# Substitutions in a nanobody directed at a Nocardioides PE domain-containing protein

The target was a PE domain-containing protein from Nocardioides.

Target sequence: MSGEVRVDPPSLRRLATELDDVITLLAAAQQSISDSDTQADAFSPSGQPLAYAFLGAIEYAGNDAYEQAAQVASIQRRLNRTADQWEEAEEASTVRVIR

Starting nanobody, numbered sequentially along the chain: DVQLVESGGGLVQAGGSLRVSCAASGRTGYLRTMGWFRQAPGKEREFVAAILLSDGSTYYADSVKGRFTISRDSAKNTVYLQMNSLKPEDTAVYYCAATDVGSVAFIDHPLLYAYWGQGTQVTVSS

The two are predicted to dock like this:
């Protein structure tokens, strides 16, 4: 097995499956952000302006993690769709098995 | 591509039961999660239940846990939602959804679902 790049339906589907780990890591990051939000209520009265800025940053970071997860899901879909199109082309012409 | 077709919606009295189905067709080989969302008039679409097609693990919104059961057939192309002890608050259009995502993270977030059915109406009368 040389360092030759292999592009075939199984490898595209494996990559799509491996991207699940990225989504899981994004959820863990979001949970860590959410746990920080539950601690913001400890701000003193003199710290109220900072508490508002902190809560705003927490909300933004949480929404960003969700939107990034949706982008990863879109990539997973496109990888699987590409694998399906490759299989269709192989069935319509010469079948080629790459291992 | 993938088409999702719901069936089995209808009118039922409170306390009753109803089973809705979703049949997936087309290029279904890359689907890894299927689920149900619902939308009542004037409300945003909310998560109901999902099932991971790889191992059959199931996930539910708190509002339906213990009353609703999601399941699949052995071919993994059809999922069901058994709805028991129905309440007027369960009245909604129920949408089937599917995604290539196999992680349980964000399983209740609609943006992670690429494919959607047209919906089936469930009406629970008091």
């Amino acid at each position: 097995m040389s360092g030759e790049v292999r592009v075939d339906p199984p490898s595209l589907r494996r990559l799509a499956t491996e991207l699940d780990d990225v989504i899981t890591l994004l959820a863990a990051a979001q949970q860590s952000i959410s746990d920080s939000d539950t601690q913001a209520d400890a701000f003193s009265p003199s710290g109220q302006p900072l508490a508002y800025a902190f809560l705003g940053a927490i909300e933004y970071a949480g929404n960003d993690a969700y939107e990034q997860a949706a982008q990863v899901a879109s990539i997973q879909r496109r990888l699987n769709r590409t694998a399906d199109q490759w299989e269709e082309a192989e069935e319509a012409s010469t079948v080629r098995v790459i291992r | 591509d993938v088409q999702l077709v719901e069936s089995g919606g209808g009118l039922v009295q409170a306390g009753g039961s109803l089973r809705v189905s979703c049949a997936a067709s087309g290029r279904t080989g890359y689907l890894r999660t299927m689920g149900w969302f619902r939308q009542a008039p004037g409300k945003e679409r909310e998560f109901v239940a999902a099932i991971l097609l790889s191992d059959g693990s199931t996930y539910y919104a708190d509002s339906v846990k213990g009353r609703f059961t999601i399941s699949r057939d052995s071919a993994k192309n059809t999922v069901y939602l058994q709805m028991n002890s129905l309440k007027p608050e369960d009245t909604a259009v129920y949408y089937c959804a599917a995604t290539d995502v196999g992680s349980v993270a964000f399983i209740d977030h609609p943006l992670l679902y690429a494919y959607w059915g047209q919906g089936t109406q469930v009406t629970v009368s008091s």

All structures and effects on binding were predicted by computation rather than measured.

Variant 1. P110G, in the binder's CDR3 loop, was likely a wash. Pro110 only grazed target Tyr66, and glycine made no lasting contact, so there was apparently little to lose. The starting design remained the parent, the best design so far and the basis for the next variant.

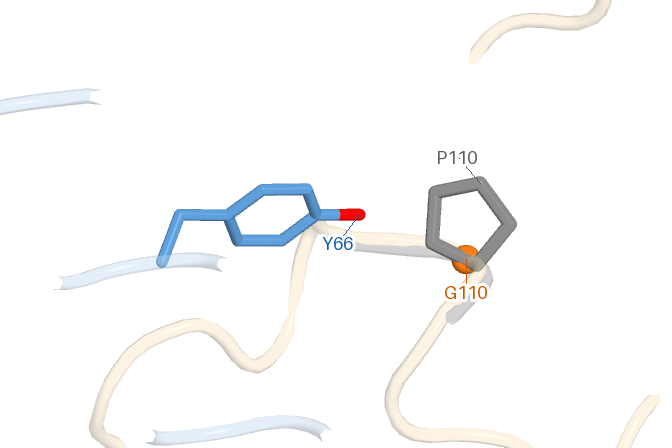
P110G beside target Tyr66, with the old side chain in gray, the new in orange and the target residue in blue. The close-ups each come from a single predicted structure, whose polar contacts are dashed; only those that persist from model to model count as bonds in the text.

Variant 2. The binder with S103K in CDR3 was expected to bind less avidly than the parent. Ser103 lay against target Asp20 and Ile23 and hydrogen-bonded to target Thr24. The lysine variant could not be placed reliably, but a long, charged side chain may not fit where a small hydroxyl did.

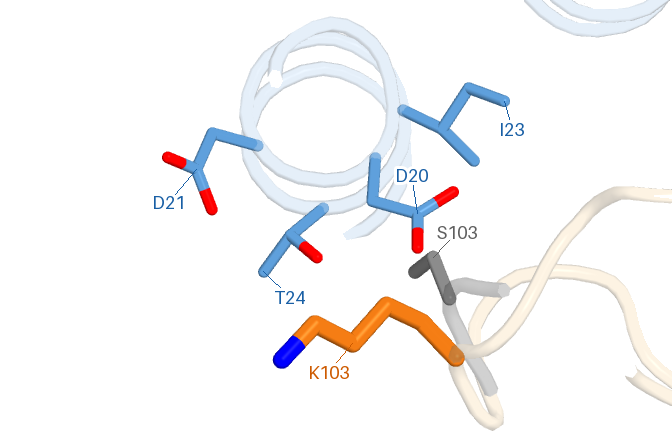
S103K with target Asp20, Asp21, Ile23 and Thr24.

Variant 3. The binder bearing G102Y in CDR3 was predicted to stick to the target far worse than the parent. Gly102 made a backbone hydrogen bond to target Asp20. No dependable structure emerged for the variant, though so close an approach of the main chain probably left no room for a ring.

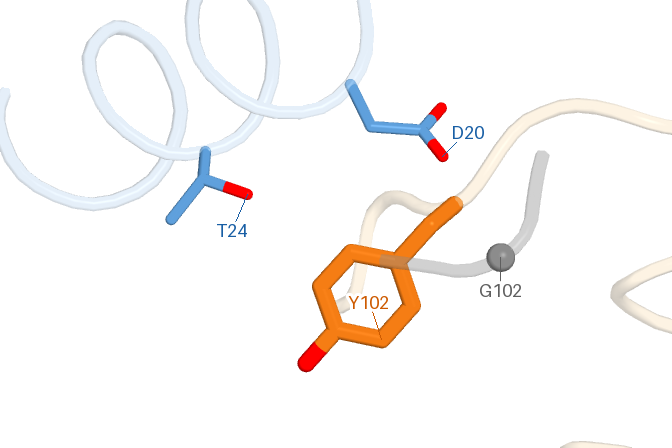
G102Y with target Asp20 and Thr24.

Variant 4. V101L in CDR3 was likely a large setback. Val101 rested against target Ile23 and Ala73, whereas the leucine variant had no trustworthy placement. Both side chains are hydrophobic, which suggested that the difficulty was leucine's longer reach or different branching.

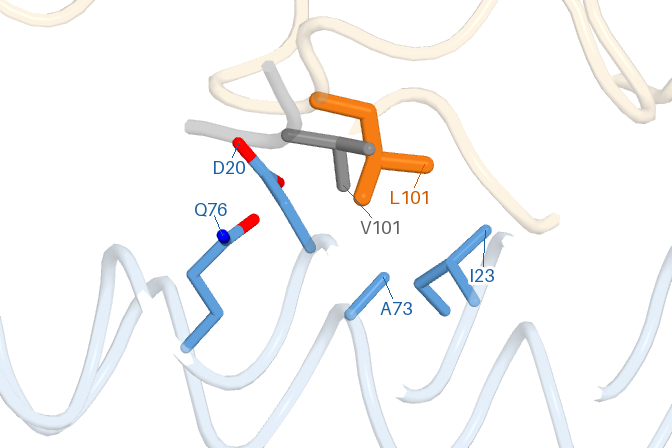
V101L with target Asp20, Ile23, Ala73 and Gln76.

Variant 5. With H109R in CDR3, the binder was expected to bind more avidly than the parent. Arginine lay against target Tyr66 as histidine had, and binder Leu112 gained a contact with the same tyrosine. A long side chain ending in a flat, cationic group may have suited the aromatic ring better. H109R was carried forward.

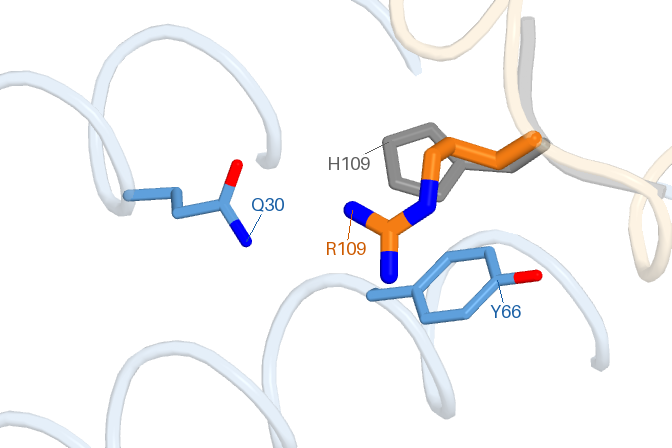
H109R with target Gln30 and Tyr66.

Variant 6. The binder bearing R32Y in CDR1 was predicted to hold the target far less well than the new parent. Arg32 formed a hydrogen bond to target Thr17 and a salt bridge with target Asp20. Tyrosine found no steady partner, and binder Ala105 lost its contact with target Ile23. Removing the positive charge beside the aspartate was a plausible cause.

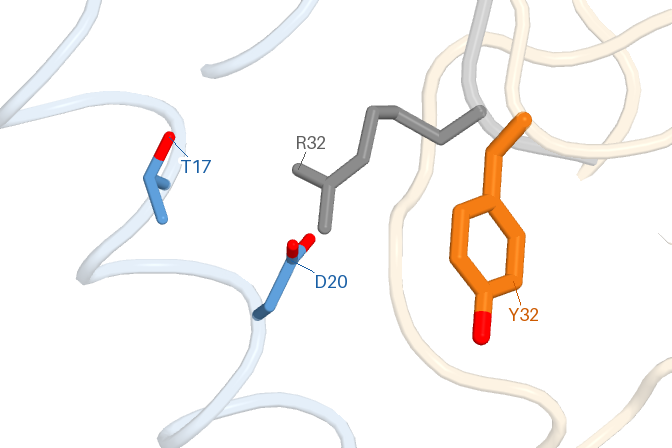
R32Y with target Thr17 and Asp20.

Variant 7. V101I was likely a setback. Isoleucine kept valine's contacts with target Ile23 and Ala73 and added a backbone hydrogen bond to target Gln76. However, binder Arg32 lost its bonds to target Thr17 and Asp20, and binder Ser103 came away from target Ile23. The extra bulk seemed to unsettle its neighbors.

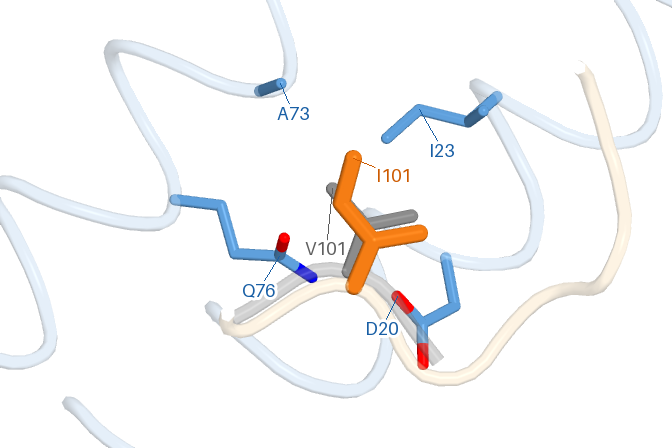
V101I with target Asp20, Ile23, Ala73 and Gln76.

Variant 8. The binder with Y115H in CDR3 was expected to bind about as avidly as the parent. Tyr115 leaned on target Arg77, which histidine scarcely reached, and binder Ser103 lost contact with target Ile23. These losses appeared to cost little, but with no gain the parent was retained.

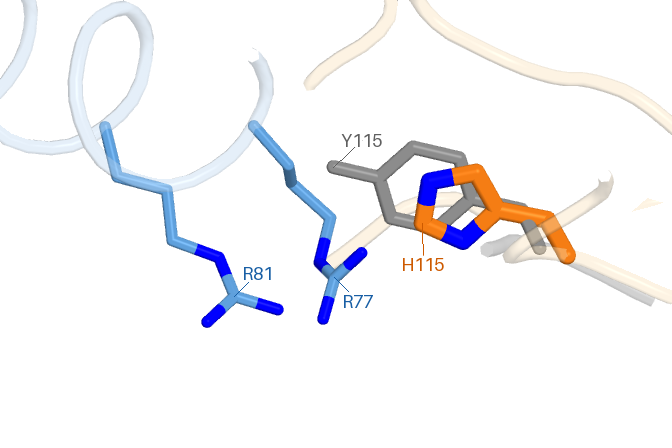
Y115H with target Arg77 and Arg81.

Variant 9. The binder bearing V101T was predicted to stick about as well as the parent, and was not kept. Threonine held on to target Ile23, gave up Ala73 and hydrogen-bonded to Gln76. Binder Tyr30 gained a hydrogen bond to target Asp84, while binder Leu112 left target Ile23. A side chain of valine's size could apparently trade some packing for a polar bond.

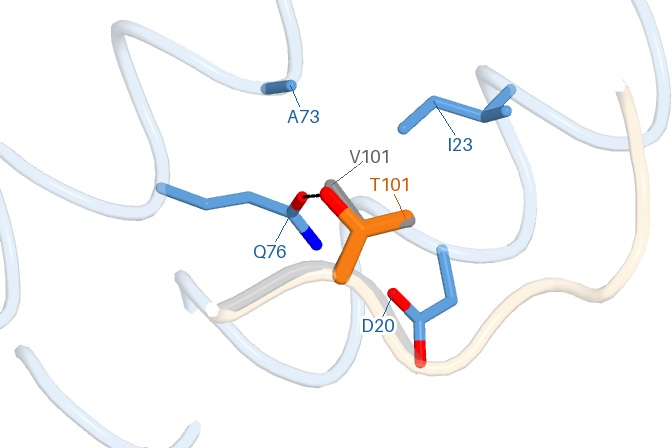
V101T with target Asp20, Ile23, Ala73 and Gln76.

Variant 10. G102R was likely a major setback. Arginine preserved the backbone hydrogen bond to target Asp20 and added packing and a salt bridge there. Yet binder Arg32 lost its bonds to target Thr17 and Asp20, and binder Tyr30 shifted from target Arg13 to Asp84. The new arginine may simply have displaced a better-placed one.

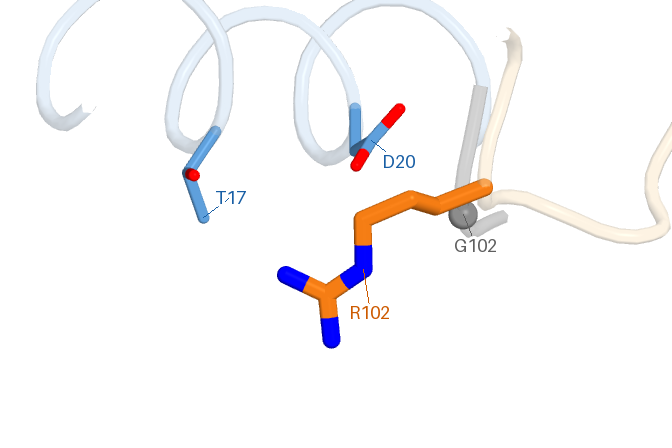
G102R with target Thr17 and Asp20.

Variant 11. With F106S in CDR3, the binder was expected to bind far less avidly than the parent. Phe106 spanned target Ile23, Leu26, Ala27, Gln30, Tyr66 and Ala69, whereas serine only brushed Ile23 and Ala27. Binder Ser103, Ala105 and Leu112 also lost packing. New contacts from binder Asp100 and Val101 to target Gln76 apparently could not make up for uncovering this largely hydrophobic patch.

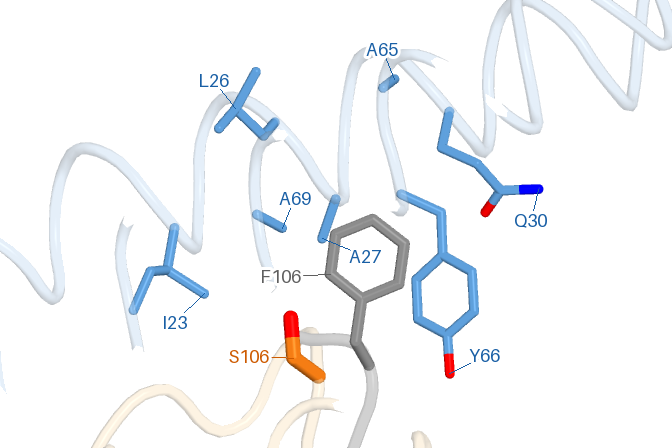
F106S with target Ile23, Leu26, Ala27, Gln30, Ala65, Tyr66 and Ala69.

Variant 12. The binder bearing G102H was predicted to stick much worse than the parent. Its placement was too uncertain to show whether glycine's backbone hydrogen bond to target Asp20 survived. Like tyrosine and arginine, histidine probably crowded the site.

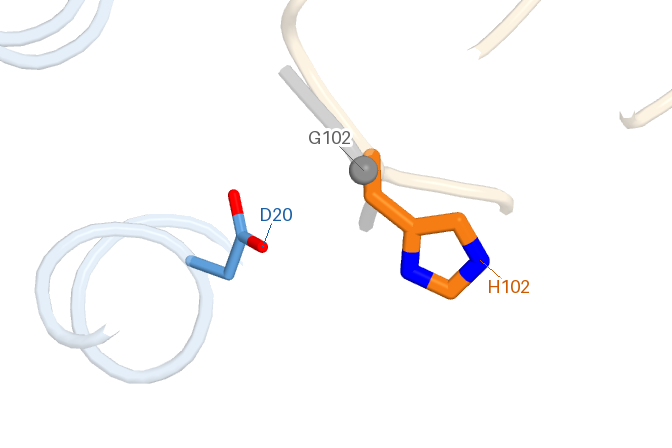
G102H with target Asp20.

Variant 13. D100E in CDR3 likely made little difference, and the parent stood. Glutamate, like aspartate, lay against target Arg77 and hydrogen-bonded to target Asn80. Binder Tyr30 gained packing and a hydrogen bond with target Asp84, while binder Leu112 lost target Ile23. The site seemed to accept an acidic side chain of either length.

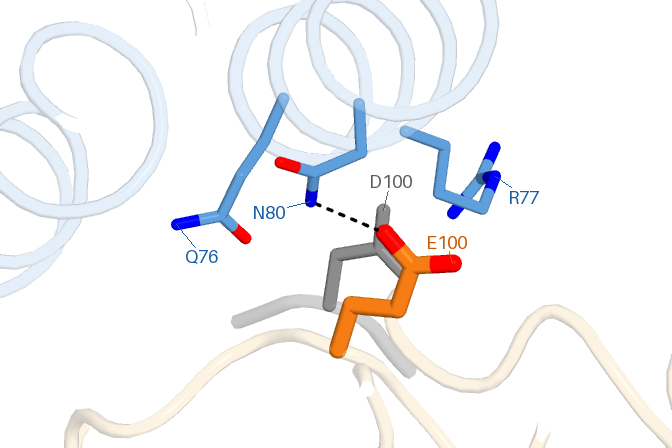
D100E with target Gln76, Arg77 and Asn80.

Variant 14. The binder with R32I was expected to bind much less avidly than the parent. Isoleucine replaced neither the hydrogen bond to target Thr17 nor the salt bridge with target Asp20, and binder Ala105 again left target Ile23. Aromatic and aliphatic replacements had now fared alike, pointing to a need for arginine's charge and reach.

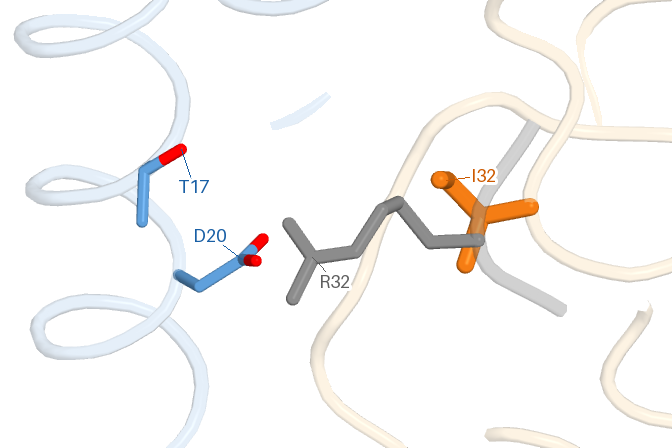
R32I with target Thr17 and Asp20.

Variant 15. The binder bearing G102A was predicted to hold the target far more weakly than the parent. No reliable structure showed what became of the backbone bond to target Asp20. Since even a methyl group was poorly tolerated, the position probably required either the absence of a side chain or a backbone conformation that only glycine readily adopts.

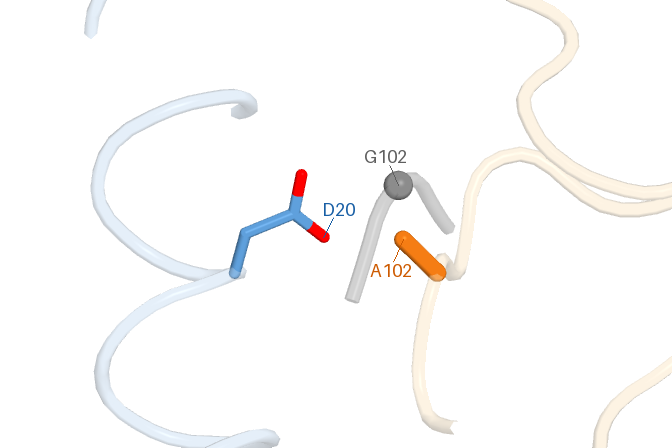
G102A with target Asp20.

Variant 16. L112M in CDR3 was likely an improvement. Both leucine and methionine touched target Ile23, Tyr66, Ala69 and Ala70, so the contacts did not explain the gain. The flexible, unbranched methionine may have conformed better to this hydrophobic surface. L112M joined H109R in the parent.

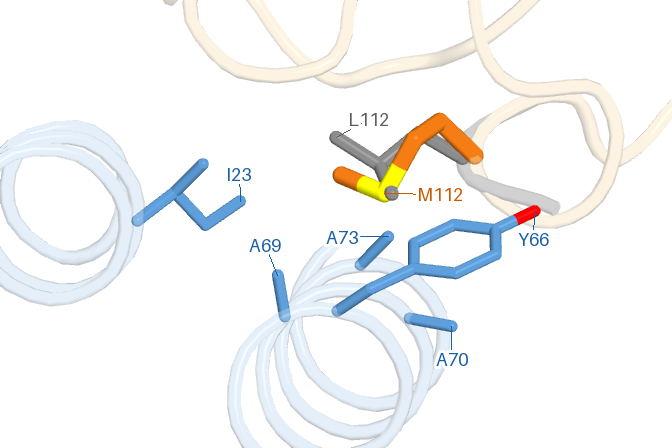
L112M with target Ile23, Tyr66, Ala69, Ala70 and Ala73.

Variant 17. The binder with P110V was expected to bind about as avidly as the parent, which was retained. Valine, like proline, only skimmed target Tyr66, suggesting that the position lay too near the edge of the interface for a new hydrophobic group to help.

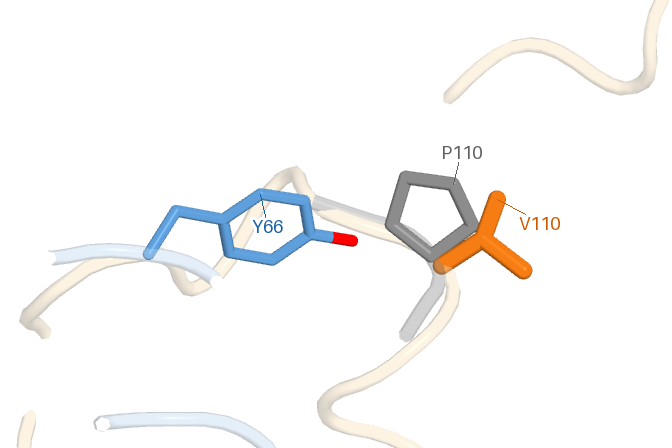
P110V with target Tyr66.

Variant 18. The binder bearing A114G in CDR3 was predicted to stick better than the parent. Ala114 had rested on target Arg77, which glycine hardly touched. Elsewhere, binder Arg27 gained a salt bridge with target Glu91, and binder Asp100 gained packing against target Gln76. Removing the methyl group may have let the loops settle more favorably. A114G was carried forward.

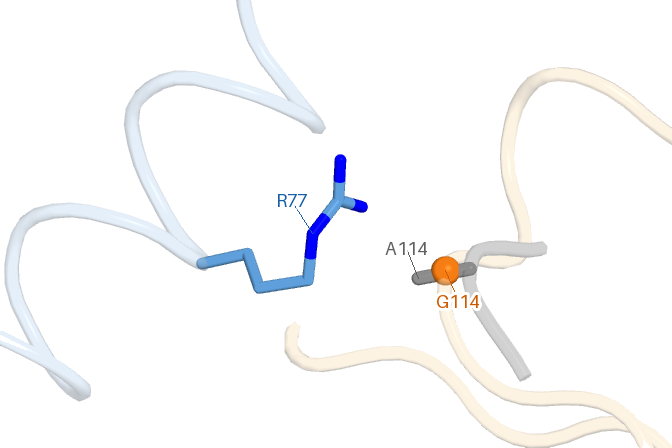
A114G with target Arg77.

Variant 19. P110G, made this time in the parent carrying H109R, L112M and A114G, was likely a wash again. Proline and glycine both made only glancing contact with target Tyr66, consistent with a position that contributed little. The parent was unchanged.

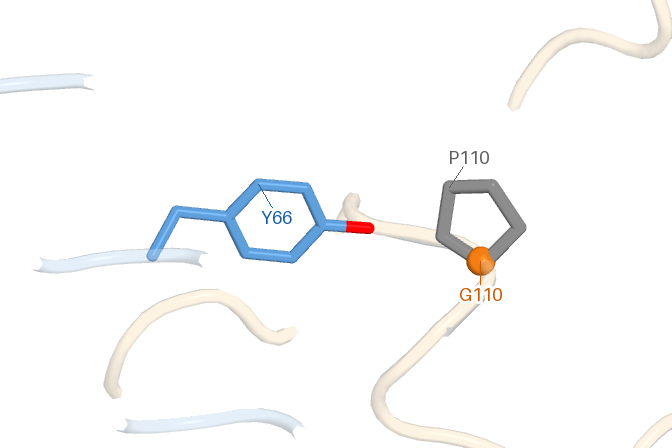
P110G with target Tyr66.

The best design combined H109R, L112M and A114G. It was predicted to bind far better than the starting nanobody, although its interface was modelled with only moderate confidence.

Final sequence: DVQLVESGGGLVQAGGSLRVSCAASGRTGYLRTMGWFRQAPGKEREFVAAILLSDGSTYYADSVKGRFTISRDSAKNTVYLQMNSLKPEDTAVYYCAATDVGSVAFIDRPLMYGYWGQGTQVTVSS

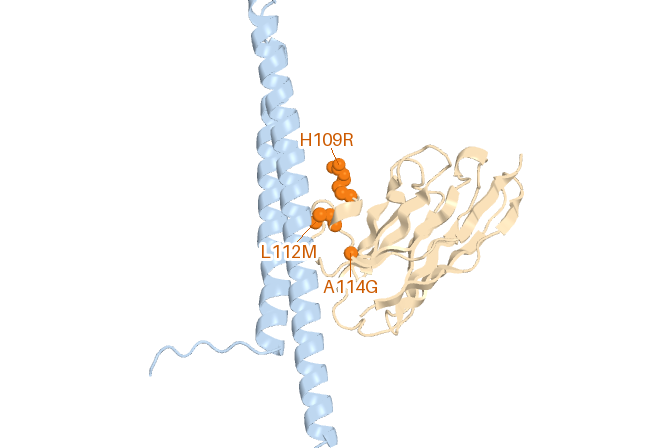
The final complex, with the target in pale blue, the binder in pale orange and the side chains that differ from the start as orange spheres.

The predictions favored a binder that met the target's helices with both a close polar fit and broad hydrophobic cover. Around target Asp20, this meant arginine at binder position 32 for the salt bridge, glycine at 102 for the backbone hydrogen bond, and a small serine at 103 to reach target Thr24. Binder position 101 was best kept compact and beta-branched, as valine or threonine. Across the surface around target Ile23, Tyr66 and Ala69, the predictions favored a large aromatic ring at binder position 106, methionine over leucine at 112, and arginine over histidine at 109. Near target Arg77, glycine was preferred to alanine at binder position 114. Binder positions 100, 110 and 115 tolerated the substitutions tried without benefiting from them.

The changes to avoid in the binder, by these predictions, were any side chain at 102, extra bulk at 101, lysine at 103, an uncharged replacement for Arg32 and a small polar one for Phe106. New contacts did not improve predicted binding when they came at the expense of the salt bridge between binder Arg32 and target Asp20.